# Pairing a minibinder with a strand of TonB

An exposed beta strand poses a chemical problem: its backbone offers much the same hydrogen bonds all along its length, so a binder must tell one stretch from the next by the side chains around it. Here the strand belongs to the energy transducer TonB from Salinimonas, and its partner is an 86-residue minibinder. All structures and outcomes below come from computed models judged at the interface, with nothing measured.

Target sequence: MMLRKSAAMLTLFTLFPVIAATQYADVLVTPIDNASAVWQRASDNTPKYPVALAREGKRGCAVIRFVVSEEGEASDISVVESVPDVDMGREALKLIRHWEWVTKSNKTATAEDKTLRLDFCMGGSSVAEAHQRCMRQAEYRCSQ

Starting binder: MPPRPGESPEEYFQRIFRVYQPKAAERGIKLHSLKVNVFPDGRIELKLLHEARDGTIAVTTVEGHETYIDAMGEVFEQVLEEILRQ

Backbone model:
């Protein structure tokens, strides 16, 4: 006795449009190796997910290295890691070069090397879910 | 909004999108782009990229088939109206 019912059922149920939504977290910014930094961002805002990446459905991470000068200007900005492709690093550079820097309380303005990791994540139905996915992604090396 | 005679799927959904772009902008919502993918088997995929008033980026996907394109158009309009209400 042959069973022939199972495969046909899936094709019969596609008669109506199907809707799905994906929300993108703010970019997760993680400092690397700095407990006593001189410089901090002037703003507490998190960067919004780049439209160019969202348009292509791209996610991943980048590691960016730069110097904040004694005048508070970022310079020598370079991409250390860009996963899965160069677009992550490119968009990370665009975000960072517009940031303003101020000294932390009671710190003397001196030049400081900085390394930041940026994680770009999406989630199903909520920004909070996307953020949790980013927290989990950040537990692994960006190159992985 | 129904499709017009001779209007391709791409032309139809882009027309709906263009009607809603200024309406969204009036509410501080940016409808950034619509991608329309038409597959050889007649499937149609709409990917709507928008930015909410608070800057949250979202992509809404509507999947359907050319055999019921006017129903797809009605669903797509409902998606846009819901976005405008946020």
């Amino acid at each position: 006795m042959m069973l022939r019912k199972s495969a046909a059922m899936l094709t019969l149920f596609t008669l109506f449009p199907v809707i799905a939504a994906t929300q993108y977290a703010d970019v997760l910014v993680t400092p690397i190796d700095n407990a006593s930094a001189v410089w901090q961002r002037a703003s507490d805002n998190t960067p919004k997910y780049p439209v160019a990446l969202a348009r292509e459905g791209k996610r991943g991470c980048a590691v960016i290295r730069f110097v904040v000068s004694e005048e508070g200007e970022a310079s020598d900005i370079s991409v250390v890691e860009s996963v899965p492709d160069v677009d992550m690093g490119r968009e990370a550079l665009k975000l960072i070069r517009h940031w303003e820097w101020v000294t932390k309380s009671n710190k003397t303005a001196t030049a400081e090397d900085k390394t930041l990791r940026l994680d770009f994540c999406m989630g199903g139905s909520s920004v909070a879910e996307a953020h949790q996915r980013c927290m989990r992604q950040a537990e692994y090396r960006c190159s992985q | 909004m129904p499709p017009r005679p001779g209007e391709s799927p791409e032309e139809y959904f882009q027309r709906i999108f263009r009607v809603y772009q200024p309406k969204a902008a009036e509410r501080g919502i940016k409808l950034h782009s619509l991608k329309v993918n038409v597959f050889p088997d007649g499937r149609i995929e709409l990917k709507l990229l928008h930015e909410a008033r608070d800057g949250t980026i979202a992509v809404t996907t509507v999947e359907g088939h050319e055999t019921y394109i006017d129903a797809m158009g009605e669903v797509f309009e409902q998606v846009l109206e819901e976005i405008l209400r946020q």

Each mutant is made from, and compared with, the current lead, which at first is the starting binder. Target residues are always marked as TonB's, and all others belong to the binder.

## The pairing strand

Q: What happens with Val59Asn and Val62Trp, both in the binder's third strand?

A: The pair is predicted to be severely damaging. In the current lead, Val59 makes a backbone hydrogen bond with TonB Thr22 and rests against TonB Tyr24, while Val62 only grazes the target. The mutant cannot be placed reliably. Asparagine suits strands less well than valine, but either change could be responsible.

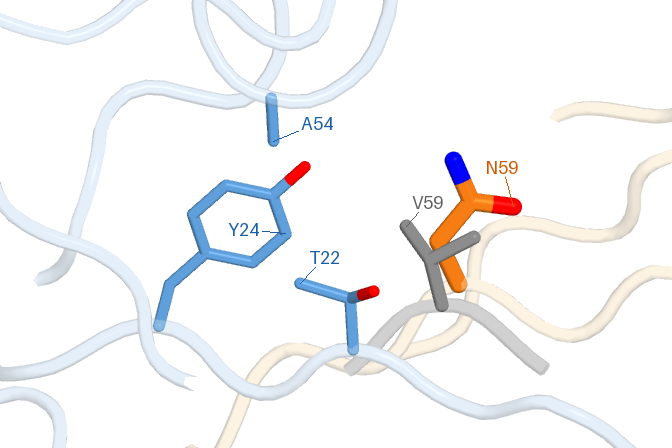
Val59Asn near TonB Thr22 and Tyr24, with the old side chain gray, the new one orange and target residues blue. Only one of the repeated predictions is pictured each time, with dashes for its possible hydrogen bonds; the text counts only contacts that most of the models share.

Q: How do Ile57Tyr and Thr60Tyr fare on the same strand?

A: They give a poorer predicted binder. Ile57 pairs with the backbone of TonB Tyr24 and lies against TonB Tyr24 and Tyr49, whereas Thr60 has only glancing contact. Two rings may crowd the strand, though there is no trustworthy model of the complex to show it.

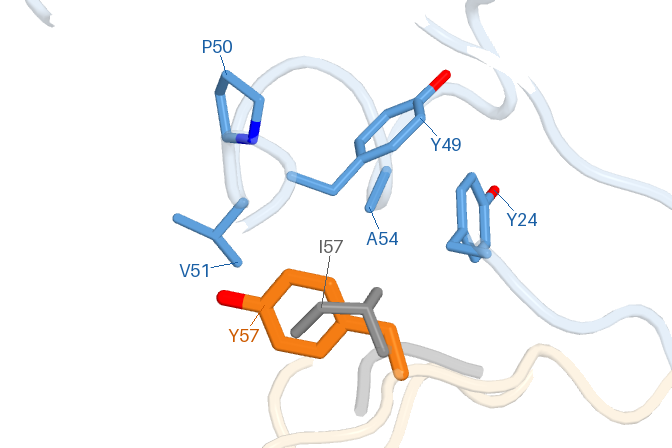
Ile57Tyr beside TonB Tyr24, Tyr49 and Val51.

Q: What about tyrosines at the positions in between, Ala58Tyr and Val59Tyr?

A: These changes are predicted to destabilize the complex. Tyr58 meets TonB Thr22 and Tyr24, and Tyr59 reaches TonB Met122 while its backbone bond moves to TonB Gln23. The binder shifts, and Ile57 and Thr61 lose their backbone bonds to the target. The added packing apparently fails to repay the lost pairing.

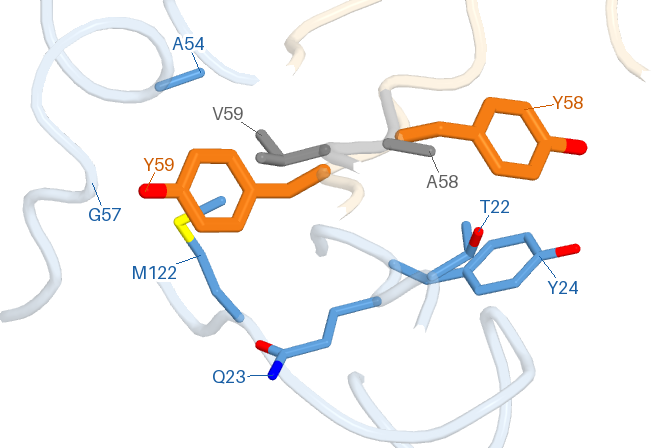
Ala58Tyr and Val59Tyr with TonB Thr22, Gln23, Tyr24 and Met122.

## The second strand and its neighboring loop

Q: What does Leu49Phe do where the second strand faces a TonB helix?

A: It is predicted to be advantageous, and the mutant becomes the current lead. Like leucine, phenylalanine lies against TonB Ala54 and Arg55, but the binder settles differently. Ile57 switches its backbone partner from TonB Tyr24 to TonB Ala25, and Val59 lets go of TonB Thr22. The gain may come from this new register, or alignment of the strands, more than from the ring's own contacts.

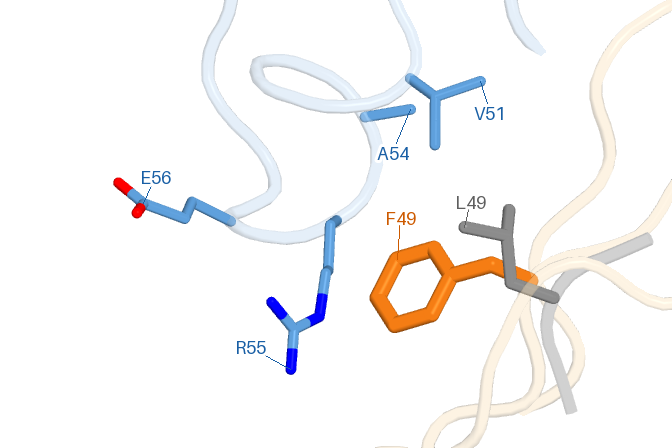
Leu49Phe facing TonB Val51, Ala54 and Arg55.

Q: What follows from Glu51Gln in this strand and Asp54Trp in the loop?

A: The mutant is a much poorer predicted binder. Glu51 forms a salt bridge with TonB Lys48, which neutral glutamine cannot reproduce, while Asp54 has no lasting target contact. Losing that charge pair is a plausible cause, but the mutant's placement is uncertain and the tryptophan may contribute.

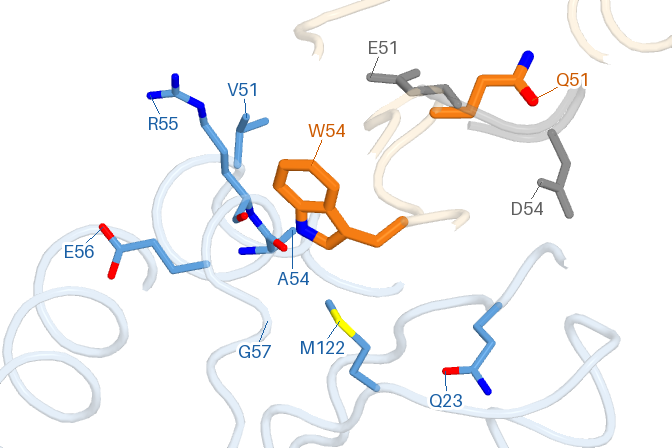
Glu51Gln and Asp54Trp laid onto the earlier pose, with TonB Val51, Ala54, Arg55 and Met122.

## The third strand and the second helix

Q: How does the complex respond to Thr56Leu in the strand and Val75Ile in the helix?

A: The combination is predicted to be damaging. Thr56 touches TonB Tyr24 and Val127, and leucine keeps only the latter contact. Ile75 sits against TonB Val18, as valine does. These small differences do not clearly explain the result.

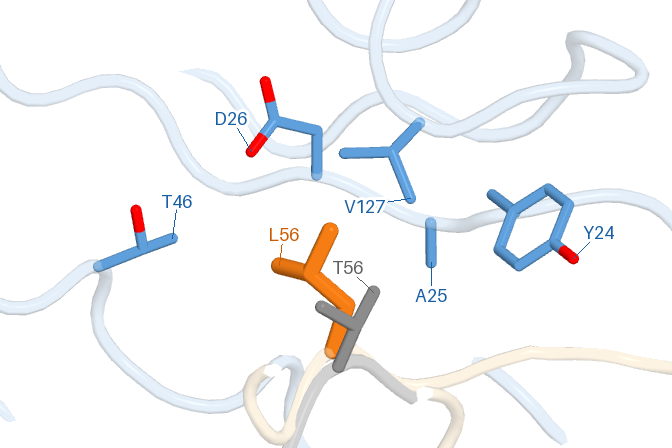
Thr56Leu near TonB Tyr24 and Val127.

Q: And if Thr56Ile comes with Ala71Arg in the helix?

A: This mutant is a better predicted binder, and both changes enter the current lead. Ile56 keeps TonB Val127 and gives up TonB Tyr24, just as leucine does, so that loss alone cannot explain the previous outcome. Arg71 only brushes TonB Phe16 and Val18. Isoleucine branches next to the backbone, which may steady the strand, but neither change is tested alone.

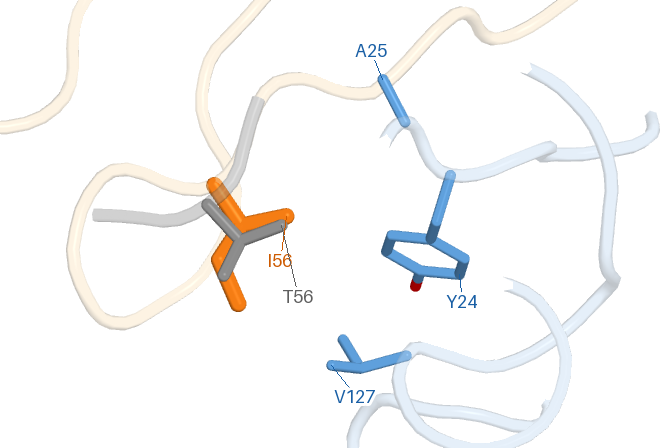
Thr56Ile with TonB Tyr24, Ala25 and Val127.

Q: What is the effect of Glu63Leu with Val75Phe?

A: They are predicted to destabilize the complex greatly. The backbone bond at position 63 slips from TonB Ile19 to TonB Val18, and position 75 leaves TonB Val18 for TonB Pro17 and Ile19. The binder moves, perhaps because the new hydrophobic side chains favor a different alignment.

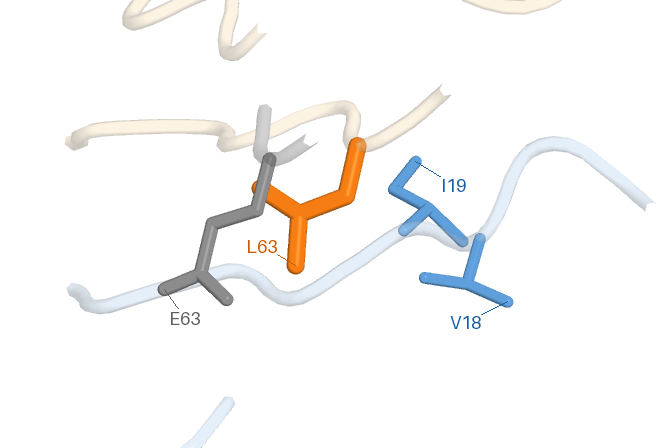
Glu63Leu beside TonB Val18 and Ile19.

Q: What does the single change Ala58Glu do in mid-strand?

A: It is predicted to be highly damaging. Both side chains contact TonB Tyr24, and Ser33 even gains a contact with TonB Arg55, so the contacts offer no clear cause. One possibility is that this spot suits a small, uncharged residue, since a carboxylate is costly to shield from water.

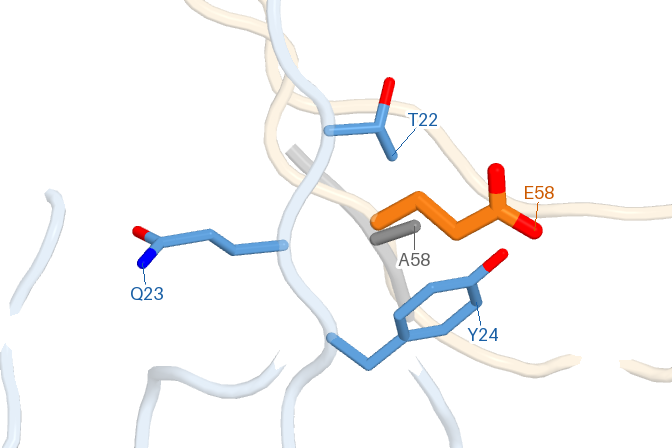
Ala58Glu alongside TonB Thr22, Gln23 and Tyr24.

Q: Farther along the strand, what comes of Thr61Tyr and Glu63Phe?

A: A far poorer predicted binder results. In the current lead, these positions pair with the backbone of TonB Ala21 and Ile19, respectively. No dependable arrangement emerges for the mutant. The rings might obstruct that pairing, since even a backbone bond needs room for the attached side chain.

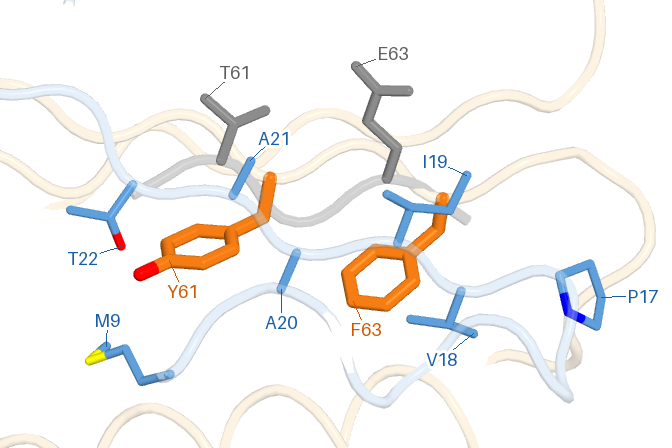
Thr61Tyr and Glu63Phe laid onto the earlier pose, along TonB Pro17 through Thr22.

Q: What if Phe49Leu restores the original leucine while Glu63Lys reverses a charge?

A: Together they are predicted to be strongly advantageous, and both pass into the current lead. Leu49 still lies against TonB Ala54 and Arg55, and Lys63 keeps the backbone bond with TonB Ile19, so the contacts leave the gain unexplained. The newer register evidently persists without phenylalanine. Because leucine is the less favored residue in the earlier comparison, lysine is a tempting explanation, but it is never tested by itself.

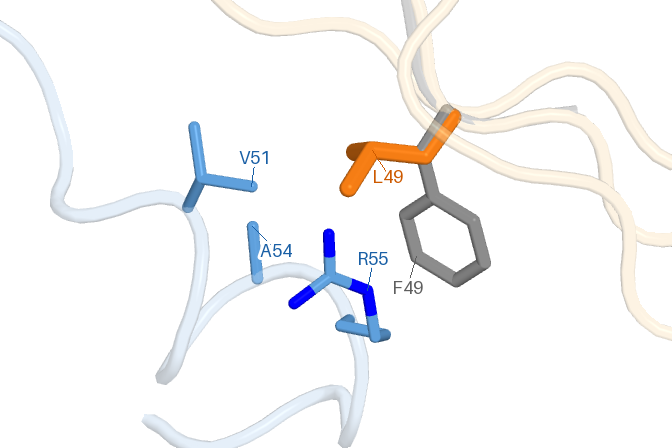
Phe49Leu facing TonB Val51, Ala54 and Arg55.

Q: How do Ile57Trp and Thr60Leu compare with this current lead?

A: They make a poorer predicted binder. Trp57 keeps the backbone bond with TonB Ala25, trades packing there for TonB Val51, and adds a hydrogen bond to the backbone of TonB Tyr49. Lys35 also gains a salt bridge with TonB Glu56. Leu60, however, lacks a hydroxyl and loses threonine's hydrogen bond to TonB Thr22. That loss, or tryptophan's bulk, may outweigh the additions.

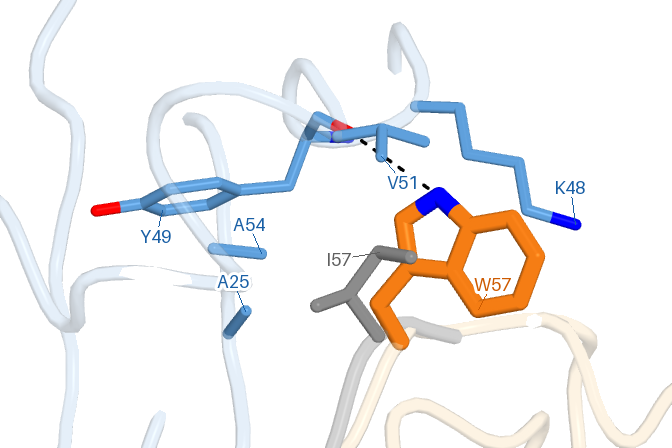
Ile57Trp among TonB Ala25, Lys48, Tyr49 and Val51.

## The loop before the second helix

Q: What happens in this loop with Tyr68Glu?

A: The change is predicted to be tolerated, with about the same outcome, so the current lead keeps tyrosine. Tyr68 covers TonB Phe16, Pro17 and Val18 and hydrogen-bonds to that proline's backbone. Glutamate hardly reaches this patch, while Arg71 gains contact with TonB Val18. Either arginine compensates, or the ring contributes less than its contacts suggest.

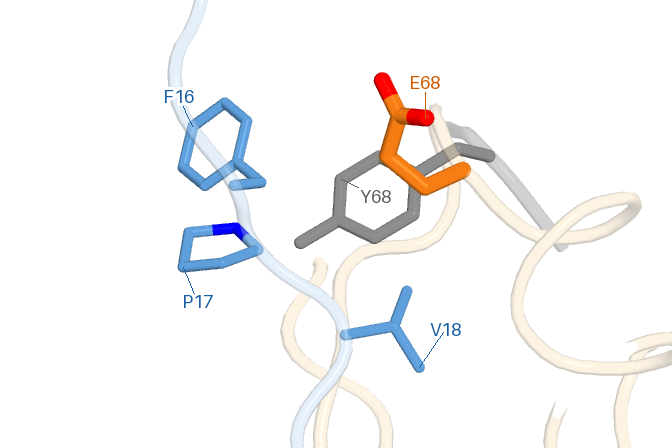
Tyr68Glu near TonB Phe16, Pro17 and Val18.

Q: How does Tyr68Phe fare when joined by Lys63Ile?

A: This pair is predicted to be very damaging. Phe68 moves to TonB Thr14, Met72 loses TonB Val18, and the backbone bond at position 63 slides from TonB Ile19 to TonB Val18. Since position 68 tolerates glutamate, and the same slip accompanies Glu63Leu, suspicion falls on Ile63, though without proof.

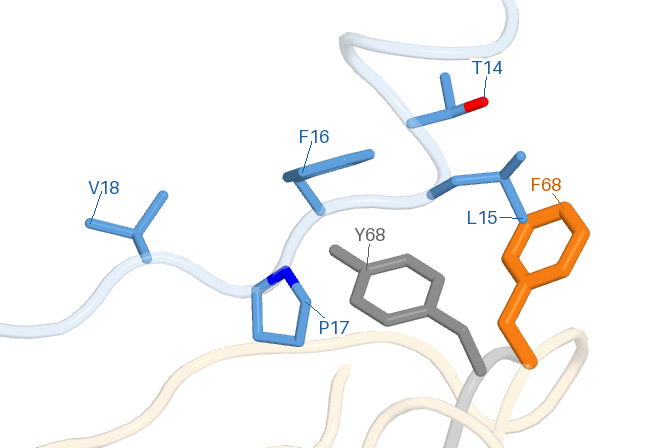
Tyr68Phe with TonB Thr14 through Val18.

## Nonpolar contacts across the sheet and helix

Q: What do Ile57Glu in the third strand and Val75Asp in the helix do?

A: They are predicted to destabilize the complex severely. Ile57 ordinarily nestles against TonB Ala25, Lys48 and Tyr49, and Val75 against TonB Val18. Neither acid holds a steady contact, the backbone bond to TonB Ala25 disappears, and the binder shifts. The charged groups probably prefer water to these largely nonpolar surfaces.

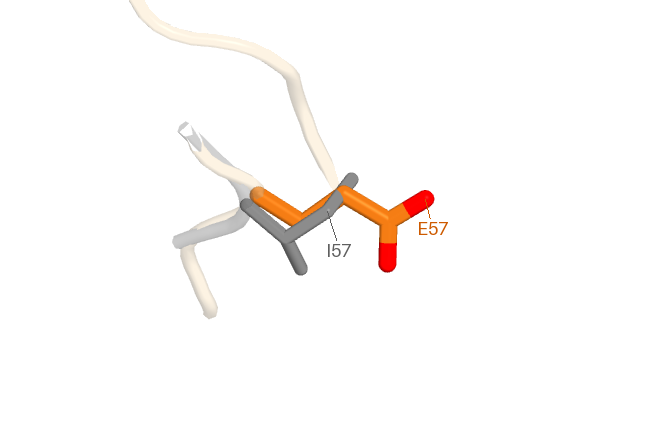
Ile57Glu, with the earlier binder laid onto the mutant's pose.

Q: Back on the second strand, what about Leu49Gln and Ala52Tyr?

A: The result is a much poorer predicted binder. Gln49 still meets TonB Ala54 and Arg55 and adds a hydrogen bond to the backbone of TonB Val51. Tyr52, like alanine, touches TonB Tyr24. With those contacts preserved, the cause is unclear, though burying a polar amide or fitting in a ring could be costly.

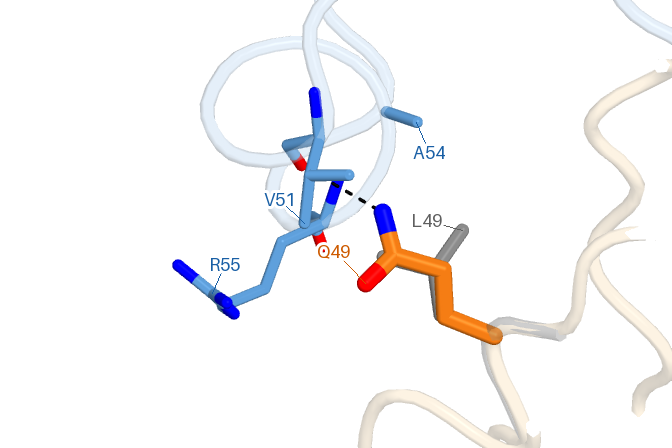
Leu49Gln beside TonB Val51, Ala54 and Arg55.

Q: What does Val75Trp do on its own?

A: It is predicted to be strongly damaging. Tryptophan contacts TonB Phe16 and Pro17 in place of TonB Val18, the binder moves, and Met72 also loses its hold on TonB Val18. The large ring seems unable to fit where valine sits, in keeping with the shift in the mutant carrying Val75Phe.

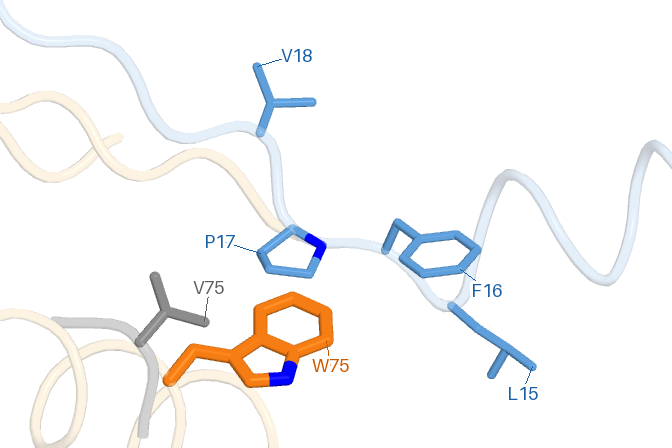
Val75Trp near TonB Phe16, Pro17 and Val18.

Q: How does Ile57Tyr behave in the present register, paired with Ala58Val?

A: The two are predicted to destabilize the complex markedly. Tyr57 keeps the backbone bond with TonB Ala25 but no longer packs there, reaching TonB Val51 and Ala54 instead. Val58 stays against TonB Tyr24, while Ala52 loses contact with that ring. Extra bulk at either position may disturb the local fit.

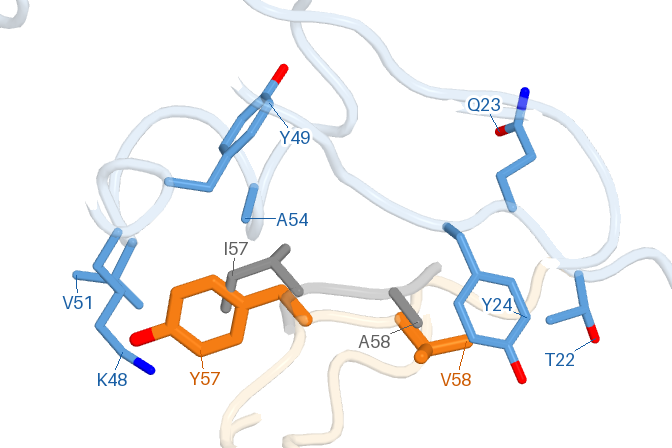
Ile57Tyr and Ala58Val with TonB Tyr24, Lys48, Tyr49, Val51 and Ala54.

Q: What is the outcome of His32Asn in the first strand with Tyr68Ile in the loop?

A: The mutant is a poorer predicted binder. His32 leans on TonB Val51, which the smaller asparagine scarcely reaches. Ile68 retains only TonB Val18, which Arg71 now also touches, and Ala52 loses TonB Tyr24. Given the tolerance for Tyr68Glu, lost packing at position 32 may matter more, but the changes are not separated.

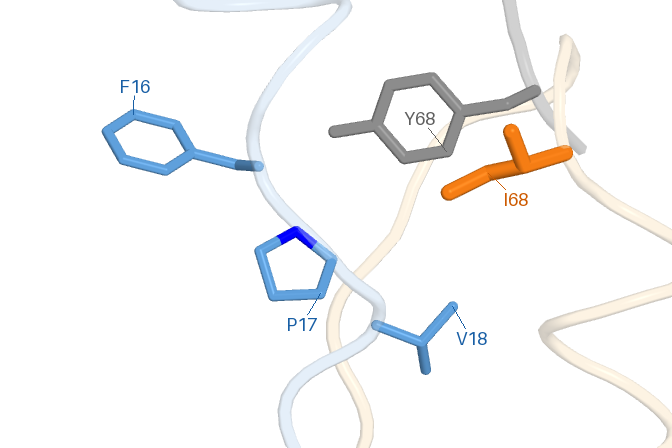
Tyr68Ile beside TonB Phe16, Pro17 and Val18.

## The whole interface

The best design overall is the one reached through Phe49Leu and Glu63Lys. It is a far better predicted binder than the start, and its interface is modelled with confidence. With position 49 back at leucine, its net changes are Thr56Ile, Glu63Lys and Ala71Arg.

Final binder: MPPRPGESPEEYFQRIFRVYQPKAAERGIKLHSLKVNVFPDGRIELKLLHEARDGIIAVTTVKGHETYIDRMGEVFEQVLEEILRQ

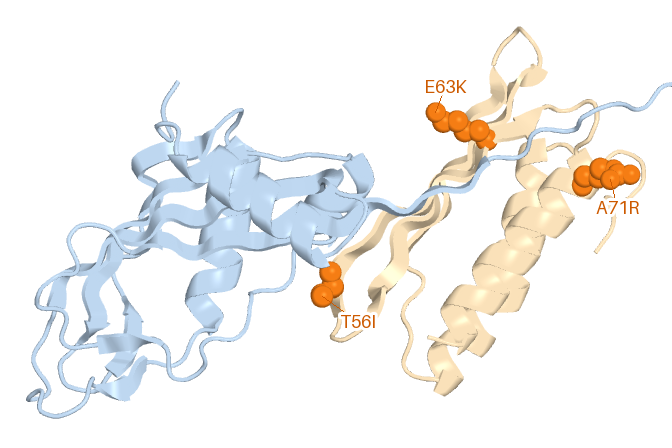
The final complex, with TonB pale blue, the binder pale orange and the side chains that differ from the start as orange spheres.

The predictions favor a binder whose third strand holds one register, with the backbones of Ile57, Val59, Thr61 and Lys63 paired to TonB Ala25, Gln23, Ala21 and Ile19, respectively. The preferred side chains here mostly branch next to the backbone: isoleucine at 56 against TonB Val127, isoleucine at 57, valine at 59, and threonine at 60 and 61, with Thr60 bonding to TonB Thr22. Position 58 does best as a small alanine, and position 63 as lysine.

Around the strand, the models favor a hydrophobic residue at 49 against TonB Ala54 and Arg55, an acid at 51 opposite TonB Lys48, His32 against TonB Val51, and a compact Val75 beside Met72 on TonB Val18. Position 68 appears more forgiving, at least toward glutamate.

The clearest things to avoid, each shown by a single change, are glutamate at 58 and tryptophan at 75. Paired changes also argue against aromatic rings along the pairing strand, hydrophobic residues at 63, and polar or acidic replacements at 49, 57 and 75. Once the strands are aligned, the predictions favor preserving that fit over enlarging side chains to reach additional contacts.